# Side-chain changes in a minibinder against RecX

The binder covers a mostly helical surface near the N-terminus of the regulatory protein RecX from Flavobacteriaceae. This surface runs from a short loop onto helices that mix nonpolar side chains with polar and charged ones.

Target sequence: MRMIPEARDQIVTHLIQENYLNEERFAKSFARGKFRIKKWGRNRIINELKFRAISKHNIKTALAEIKESDYLETLDRLAENRLDNIKEANVQKRKRKLADYLLYRGWESHLVYGKIKELIK

Starting binder, 64 residues: MSEDEKYVFALFDKASKGGSAIQLEPLEILIAFFKAEGDKEIVAIAKSNYKIVKEIYELEKEAQ

The binder has three helices. The third lies along the target from Arg8 to Phe30, while the first two approach the target's N-terminal end. All structures and outcomes here come from prediction, not measurement, and real binding may differ. Each design is made from the running best, initially the starting binder, and its changes are carried forward only if it ranks better.

## Helices 1 and 2 and the target's N-terminal end

L11F enlarges a leucine in binder helix 1 that has no lasting contact with the target. The design ranks far worse, and the model cannot place it with confidence. Lost contacts do not explain this, but the rigid ring may disturb packing among the binder's own helices.

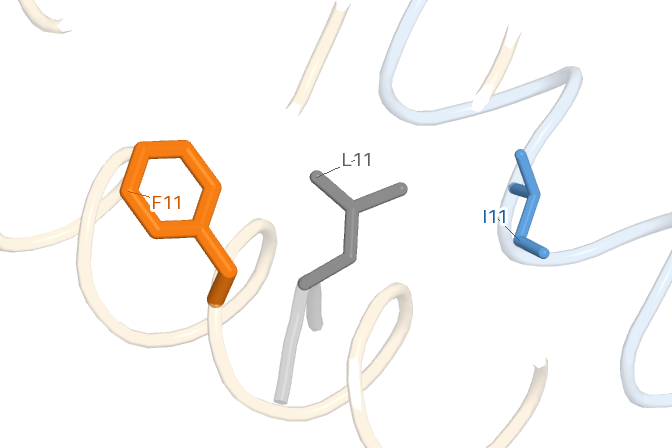
L11F overlaid on the earlier pose near the target's Ile11, with the old side chain in gray, the new one in orange and the target in blue. The close-ups each come from a single predicted structure, whose polar contacts are dashed; the text follows the consensus of the predictions, so the two can differ.

D4Y+A21F introduces two aromatic rings. Binder Asp4, in helix 1, grazes the target's Arg2, and binder Ala21, in helix 2, sits at the edge of the target's Glu18, Asn22 and Arg25. Computed binding drops sharply, with no reliable pose. Either ring could be too bulky for these polar margins.

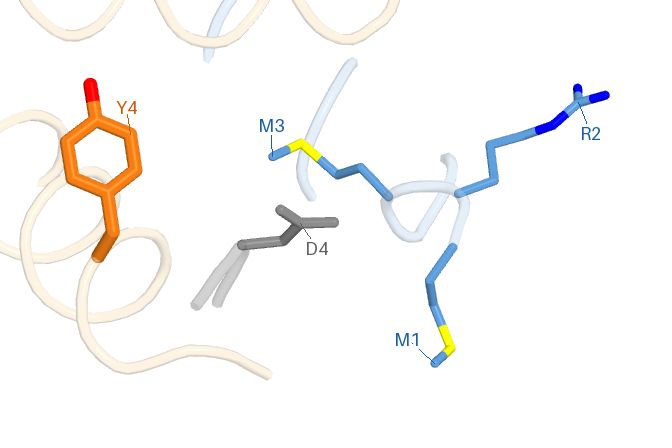
D4Y overlaid on the earlier pose, with the target's Met1, Arg2 and Met3.

In A15L+E41D, the helix 1 alanine has no regular target contact, whereas Glu41 in helix 3 forms a salt bridge with the target's Arg8. The pair ranks much worse. Binder Leu15 only brushes the target's Glu18, and binder Asp41 loses the bridge. Aspartate keeps the charge but is one carbon shorter, so it probably falls short of the arginine, although the leucine may share the blame.

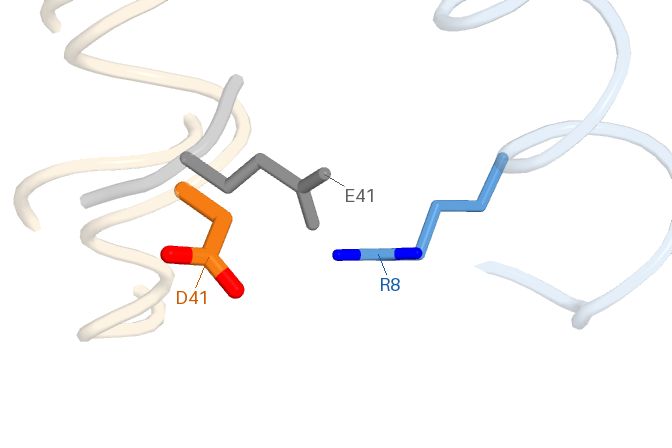
E41D beside the target's Arg8.

E37F replaces a helix 2 glutamate that lightly touches the target's Met1 and Arg2. Computed binding falls a long way. The new ring rests against that methionine, but binder Leu30 loses contact with the target's Ile11. A large group here may shift helix 2 at a cost that the added contact does not repay.

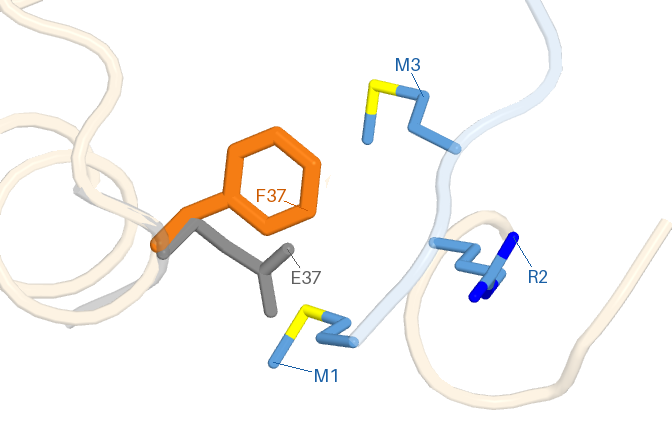
E37F with the target's Met1, Arg2 and Met3.

## Helix 3 and the neighboring part of helix 2

I42D+V53Y alters two helix 3 residues: Ile42, which lies against the target's Arg8 and Val12, and Val53, which just reaches the target's Asn22. The design ranks far worse and has no dependable pose. Although aspartate might seem a partner for the arginine, it puts a charge where nonpolar surfaces meet, which is likely costly. The tyrosine may also be too large.

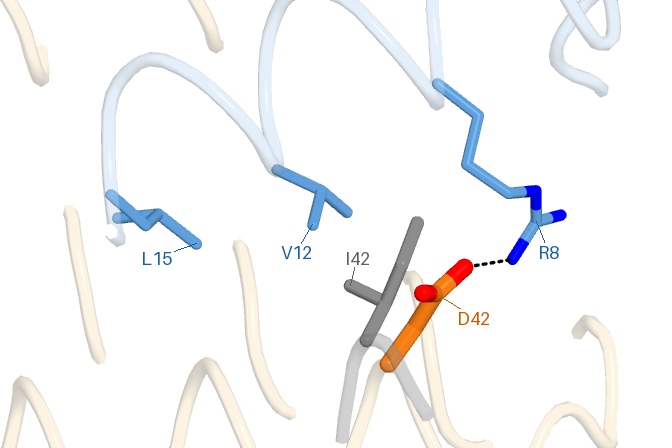
I42D with the target's Arg8, Val12 and Leu15.

N49L+A63Y changes the middle and end of helix 3. Binder Asn49 hydrogen-bonds to the backbone of the target's Leu15 and leans on its Asn19, while binder Ala63 skims its Arg36 and Ile37. Computed binding is essentially unchanged, so neither change is kept. Leu49 gives up the bond to Leu15 but packs against the target's Glu18, Asn19 and Asn22, with a backbone hydrogen bond to Asn19. Binder Tyr63 meets the target's Gly33 and Ile37 and hydrogen-bonds to nearby backbone. These gains may be offset by losses, which include the bond between binder Glu60 and the target's Ser29.

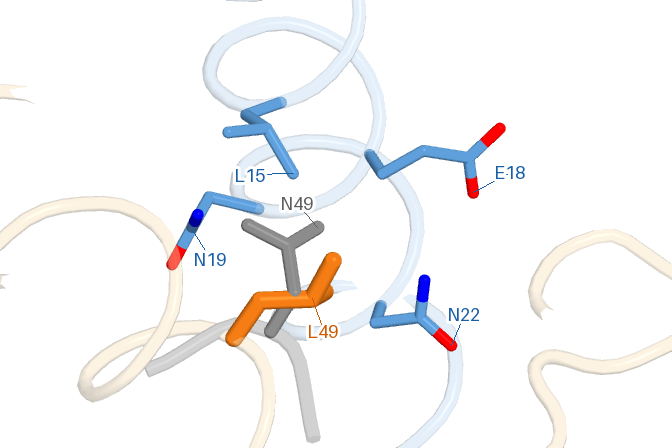
N49L among the target's Leu15, Glu18, Asn19 and Asn22.

S20Y+I42W+I56Y+A63W places large aromatics along the binder. Its Ser20, in helix 2, is in slight contact with the target's Glu18 and Arg25, and its Ala63 with Arg36 and Ile37. Binder Ile42 packs against the target's Arg8 and Val12, and binder Ile56 against Asn22, Arg25 and Phe26. The ranking is much worse, and no convincing complex emerges. Crowding at the two already packed isoleucine sites is plausible, but no single change can be blamed.

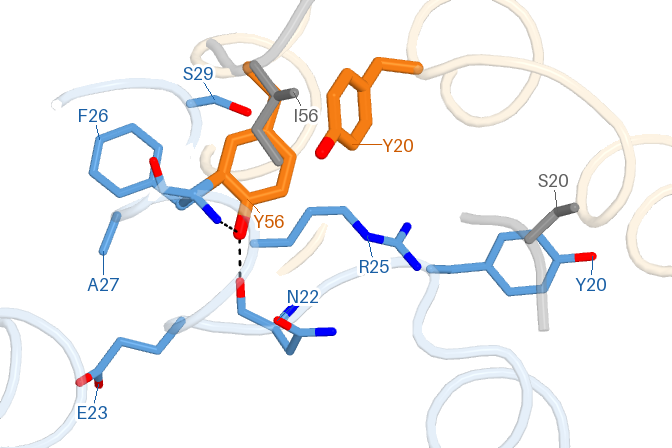
I56Y and S20Y, with target residues including Asn22, Arg25, Phe26 and Ser29.

A46V adds two methyl groups to a helix 3 alanine that barely reaches the target's Leu15. Computed binding goes down steeply, and the binder's placement becomes uncertain. Valine branches close to the backbone and suits helices less well than alanine, so the likely cause is a tight space, a weakened helix or both.

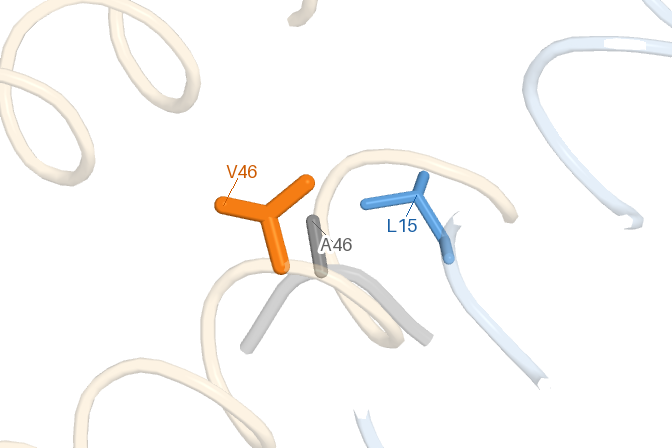
A46V next to the target's Leu15.

A21M+V53I+E55R+A63E combines a charge reversal with three peripheral changes. Binder Glu55 rests on the target's Phe26 and forms a salt bridge with its Arg52. Binder Ala21, Val53 and Ala63 make only glancing contacts, the first two near the target's Asn22 and the third near its Ile37. This design ranks far worse. Binder Arg55 still covers Phe26 but brings a positive charge close to Arg52. Binder Met21 and Glu63 gain packing on the target's Arg25 and Ile37, respectively, and Ile53 adds nothing. Repulsion in place of a salt bridge is the most evident explanation, though it is not tested alone.

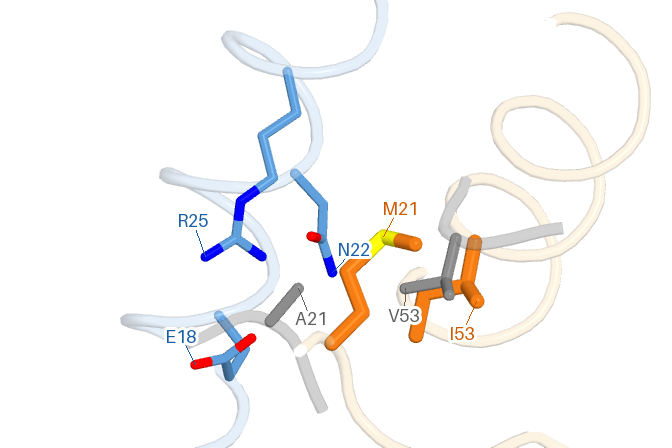
A21M and V53I near the target's Glu18, Asn22 and Arg25.

## The surface around the target's Asn19 and Phe26

L59N substitutes a polar amide for a helix 3 leucine nestled against the target's Phe26, Ser29 and Phe30. Computed binding declines greatly, and no trustworthy pose is found. Asparagine is close to leucine in shape, which suggests that this aromatic patch needs a nonpolar partner.

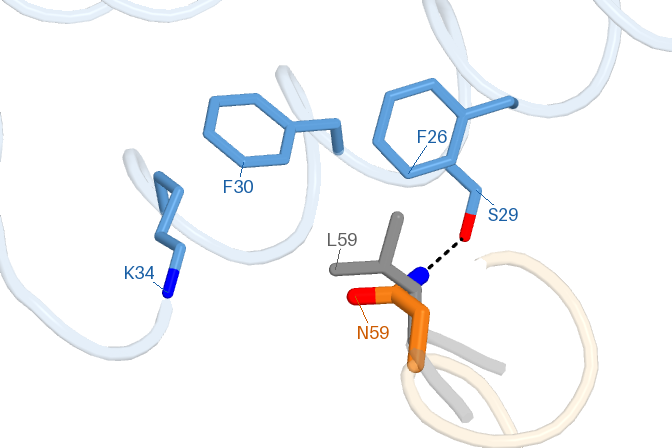
L59N with the target's Phe26, Ser29, Phe30 and Lys34.

V53M+I56Y changes neighboring turns of helix 3, where Val53 grazes the target's Asn22 and Ile56 packs against its Asn22, Arg25 and Phe26. The result ranks much worse, without a confident placement. Both designs containing Tyr56 behave this way, which is consistent with too little room for a ring, but both carry other changes.

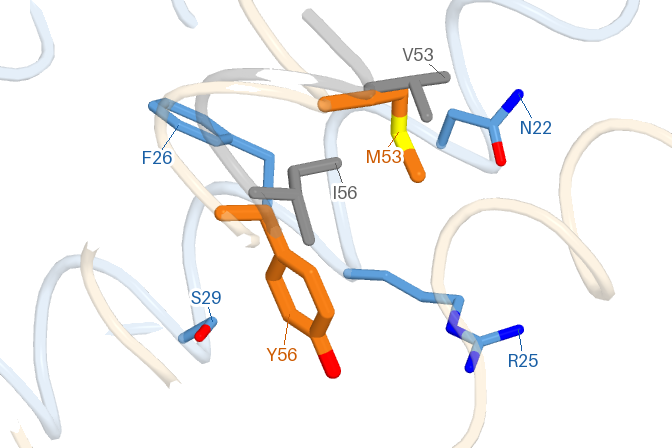
I56Y and V53M facing the target's Asn22, Arg25, Phe26 and Ser29.

N49Q lengthens by one carbon the binder asparagine that bonds to the target's Leu15 backbone and touches its Asn19. Computed binding goes far down, and the model no longer settles on a pose. The extra length probably misplaces the amide in a confined site. Leucine, which is nearer asparagine in reach, is tolerated when paired with A63Y, so fit may matter more than polarity.

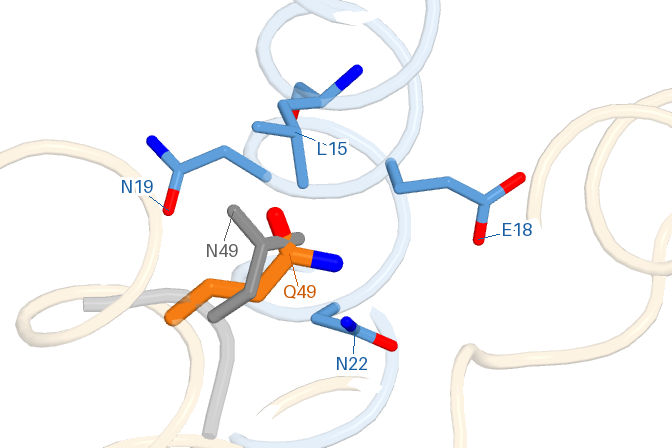
N49Q among the target's Leu15, Glu18, Asn19 and Asn22.

I22T+P26V+N49I+A63E spans helices 2 and 3. Binder Ile22 packs on the target's His14 and Glu18, and binder Pro26 has no consistent contact. Binder Asn49 again starts out bonded to the target's Leu15 backbone, with Ala63 near its Arg36 and Ile37. The design ranks worse. Binder Thr22 and Val26 stay clear of the target, while Ile49 touches the target's Leu15 and Asn19 without a hydrogen bond. The bond from binder Ser48 to Asn19 also disappears. Binder Glu63 gains a salt bridge with the target's Arg32, apparently too little to cover the losses.

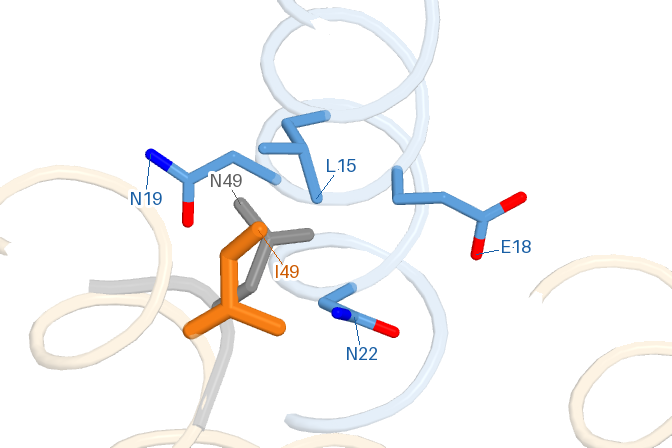
N49I with the target's Leu15, Glu18, Asn19 and Asn22.

S16K+I45L+I52L+A63M changes a helix 1 serine with no steady target contact and three helix 3 residues. Binder Ile45 lies on the target's Leu15 and Ile16, binder Ile52 on its Asn22 and Phe26, and binder Ala63 just beside its Arg36 and Ile37. Computed binding goes up, and this design becomes the running best. Binder Lys16 reaches the target's His14, Leu45 adds the target's Val12, and Leu52 keeps the same partners. Binder Met63 stretches along the target's Ser29, Arg32, Gly33 and Arg36, and binder Asn49 gains a hydrogen bond to the target's Asn22. Helix 3 may seat better with leucines and a flexible nonpolar end, but the credit belongs to the set.

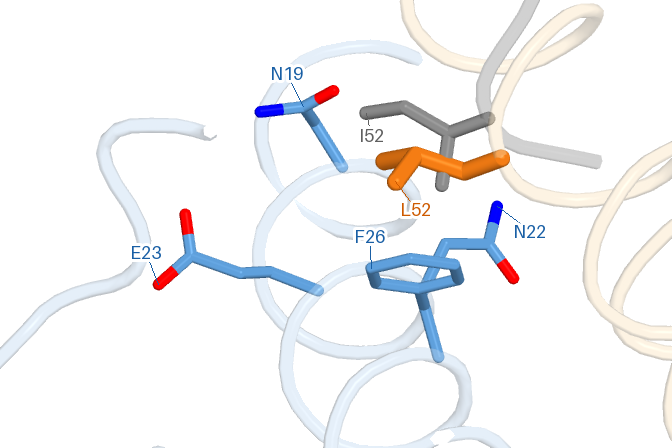
I52L with the target's Asn19, Asn22, Glu23 and Phe26.

S48I removes the helix 3 hydroxyl that hydrogen-bonds to the target's Asn19. Against the new running best, it ranks worse. The isoleucine makes only marginal contact with that asparagine, so a polar interaction seems to be lost with little packing in return.

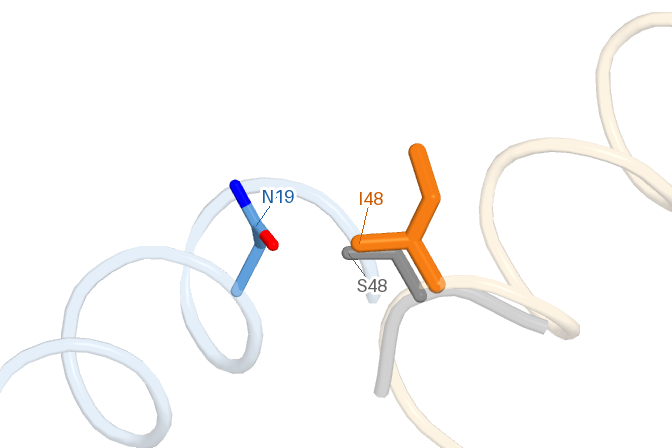
S48I beside the target's Asn19.

## Helix 1 and the margins of the interface

A10G+F12L trims two helix 1 residues. Ala10 has no persistent target contact, while Phe12 packs against the target's Gln10, Ile11 and His14. The design ranks better, and both changes are carried forward. Binder Leu12 contacts the target's Ile11, His14 and Leu15, and binder Val8 now also reaches Ile11. The smaller side chain may let helix 1 settle onto this nonpolar patch. Binder Gly10 makes no contact, and its contribution is unknown.

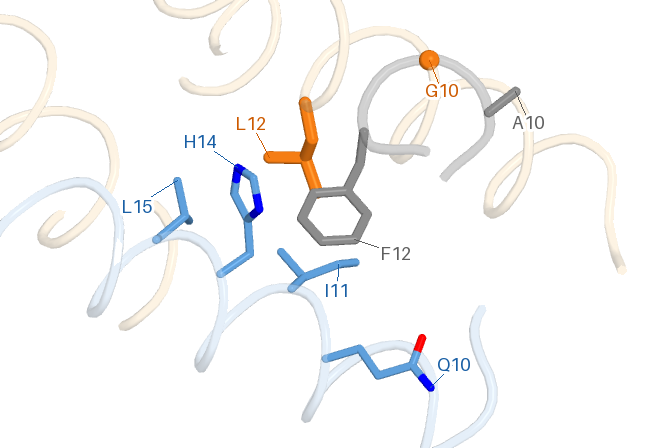
F12L and A10G with the target's Gln10, Ile11, His14 and Leu15.

E37A shortens the helix 2 glutamate, which in the running best only brushes the target's Met1. Computed binding rises, making this the running best. The alanine has no steady target contact and no new ones appear elsewhere, so contacts do not account for the gain. Together with E37F, the result suggests that a small, helix-favoring residue suits this edge.

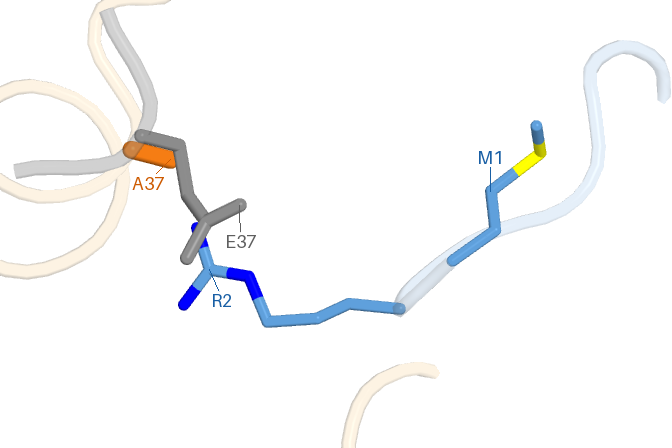
E37A near the target's Met1 and Arg2.

V53S makes a helix 3 valine at the fringe of the target's Asn22 smaller and polar. The design ranks worse. The serine has the same faint contact. Elsewhere, binder Ile56 and Glu60 regain the target's Asn22 and Ser29, while binder Asn49 loses its packing on Glu18. This exchange offers no clear explanation, and valine may instead support the binder's own packing.

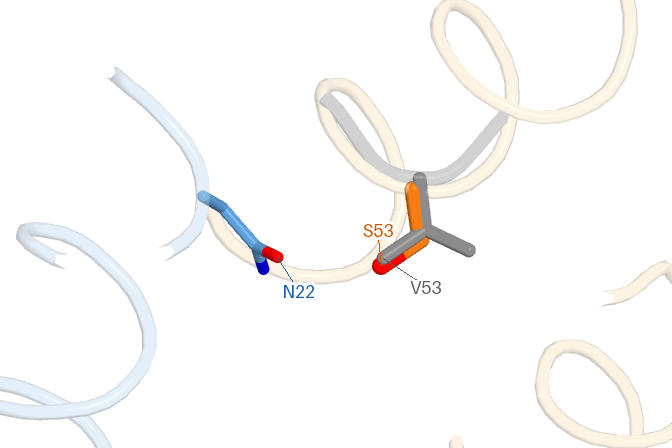
V53S next to the target's Asn22.

F9N+M63A changes opposite ends of the binder. Phe9 in helix 1 covers the target's Ala7, Gln10 and Ile11, and Met63 in helix 3 lies on its Arg32 and Gly33. Computed binding goes down markedly. Binder Asn9 scarcely touches the target's Ile11, and binder Ala63 scarcely touches its Ile37. Binder Ser2 and Glu5 also lose hydrogen bonds to the target's N-terminal backbone. Both ends probably loosen, though their shares cannot be separated.

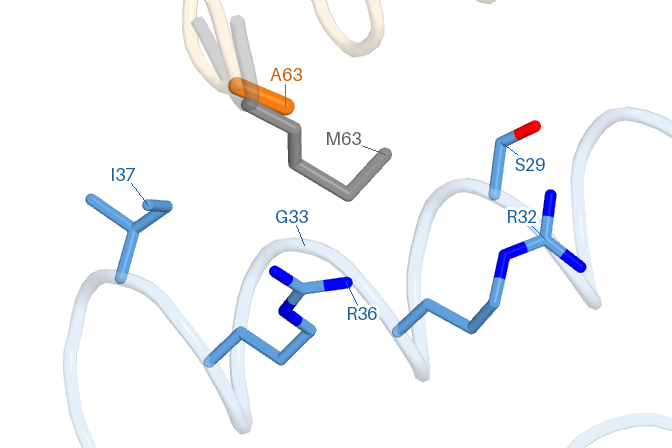
M63A with the target's Ser29, Arg32, Gly33, Arg36 and Ile37.

## The complex as a whole

The best design carries A10G+F12L+S16K+E37A+I45L+I52L+A63M. It ranks far better than the starting binder, and its interface is predicted with confidence.

Final sequence: MSEDEKYVFGLLDKAKKGGSAIQLEPLEILIAFFKAAGDKEIVALAKSNYKLVKEIYELEKEMQ

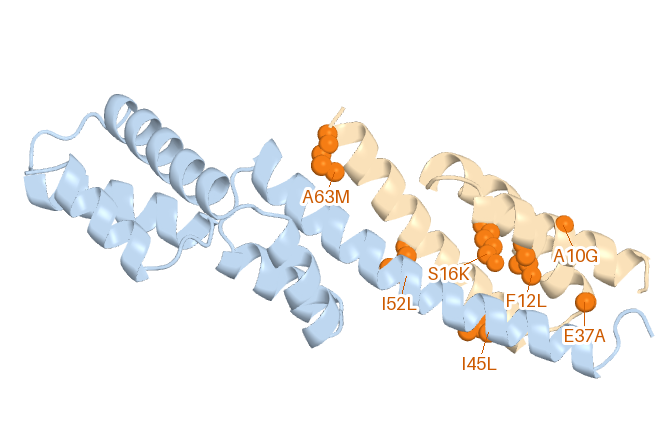
The final complex, with the target in pale blue, the binder in pale orange and side chains that differ from the start as orange spheres.

The predictions favor a line of medium-sized aliphatic side chains on binder helix 3. Ile42 and Leu45 cover the target's Ile11, Val12, Leu15 and Ile16, while Leu52, Ile56 and Leu59 surround its Phe26. Binder Met63 extends this line to the target's Arg32 and Gly33. On helix 1, Val8, Phe9 and Leu12 supply nonpolar packing around the target's Ile11. Among these positions, only 59 is tested alone, and there a polar replacement greatly lowers computed binding.

The favored polar residues match their partners in reach and charge. Binder Asp39 and Glu41 pair with the target's Arg8, and binder Glu55 with its Arg52. Short hydrogen-bonding side chains, Ser48 and Asn49, fit beside the target's Asn19. Away from the main contacts, the predictions prefer alanine at binder positions 37 and 46, leucine at 11 and valine at 53.

The predictions disfavor added bulk at binder positions 11, 37 and 46, a longer amide at 49 and loss of the hydroxyl at 48. On the weaker evidence of combined changes, they also disfavor aromatic rings at 42 and 56, a shorter acid at 41 and a positive charge facing the target's Arg52.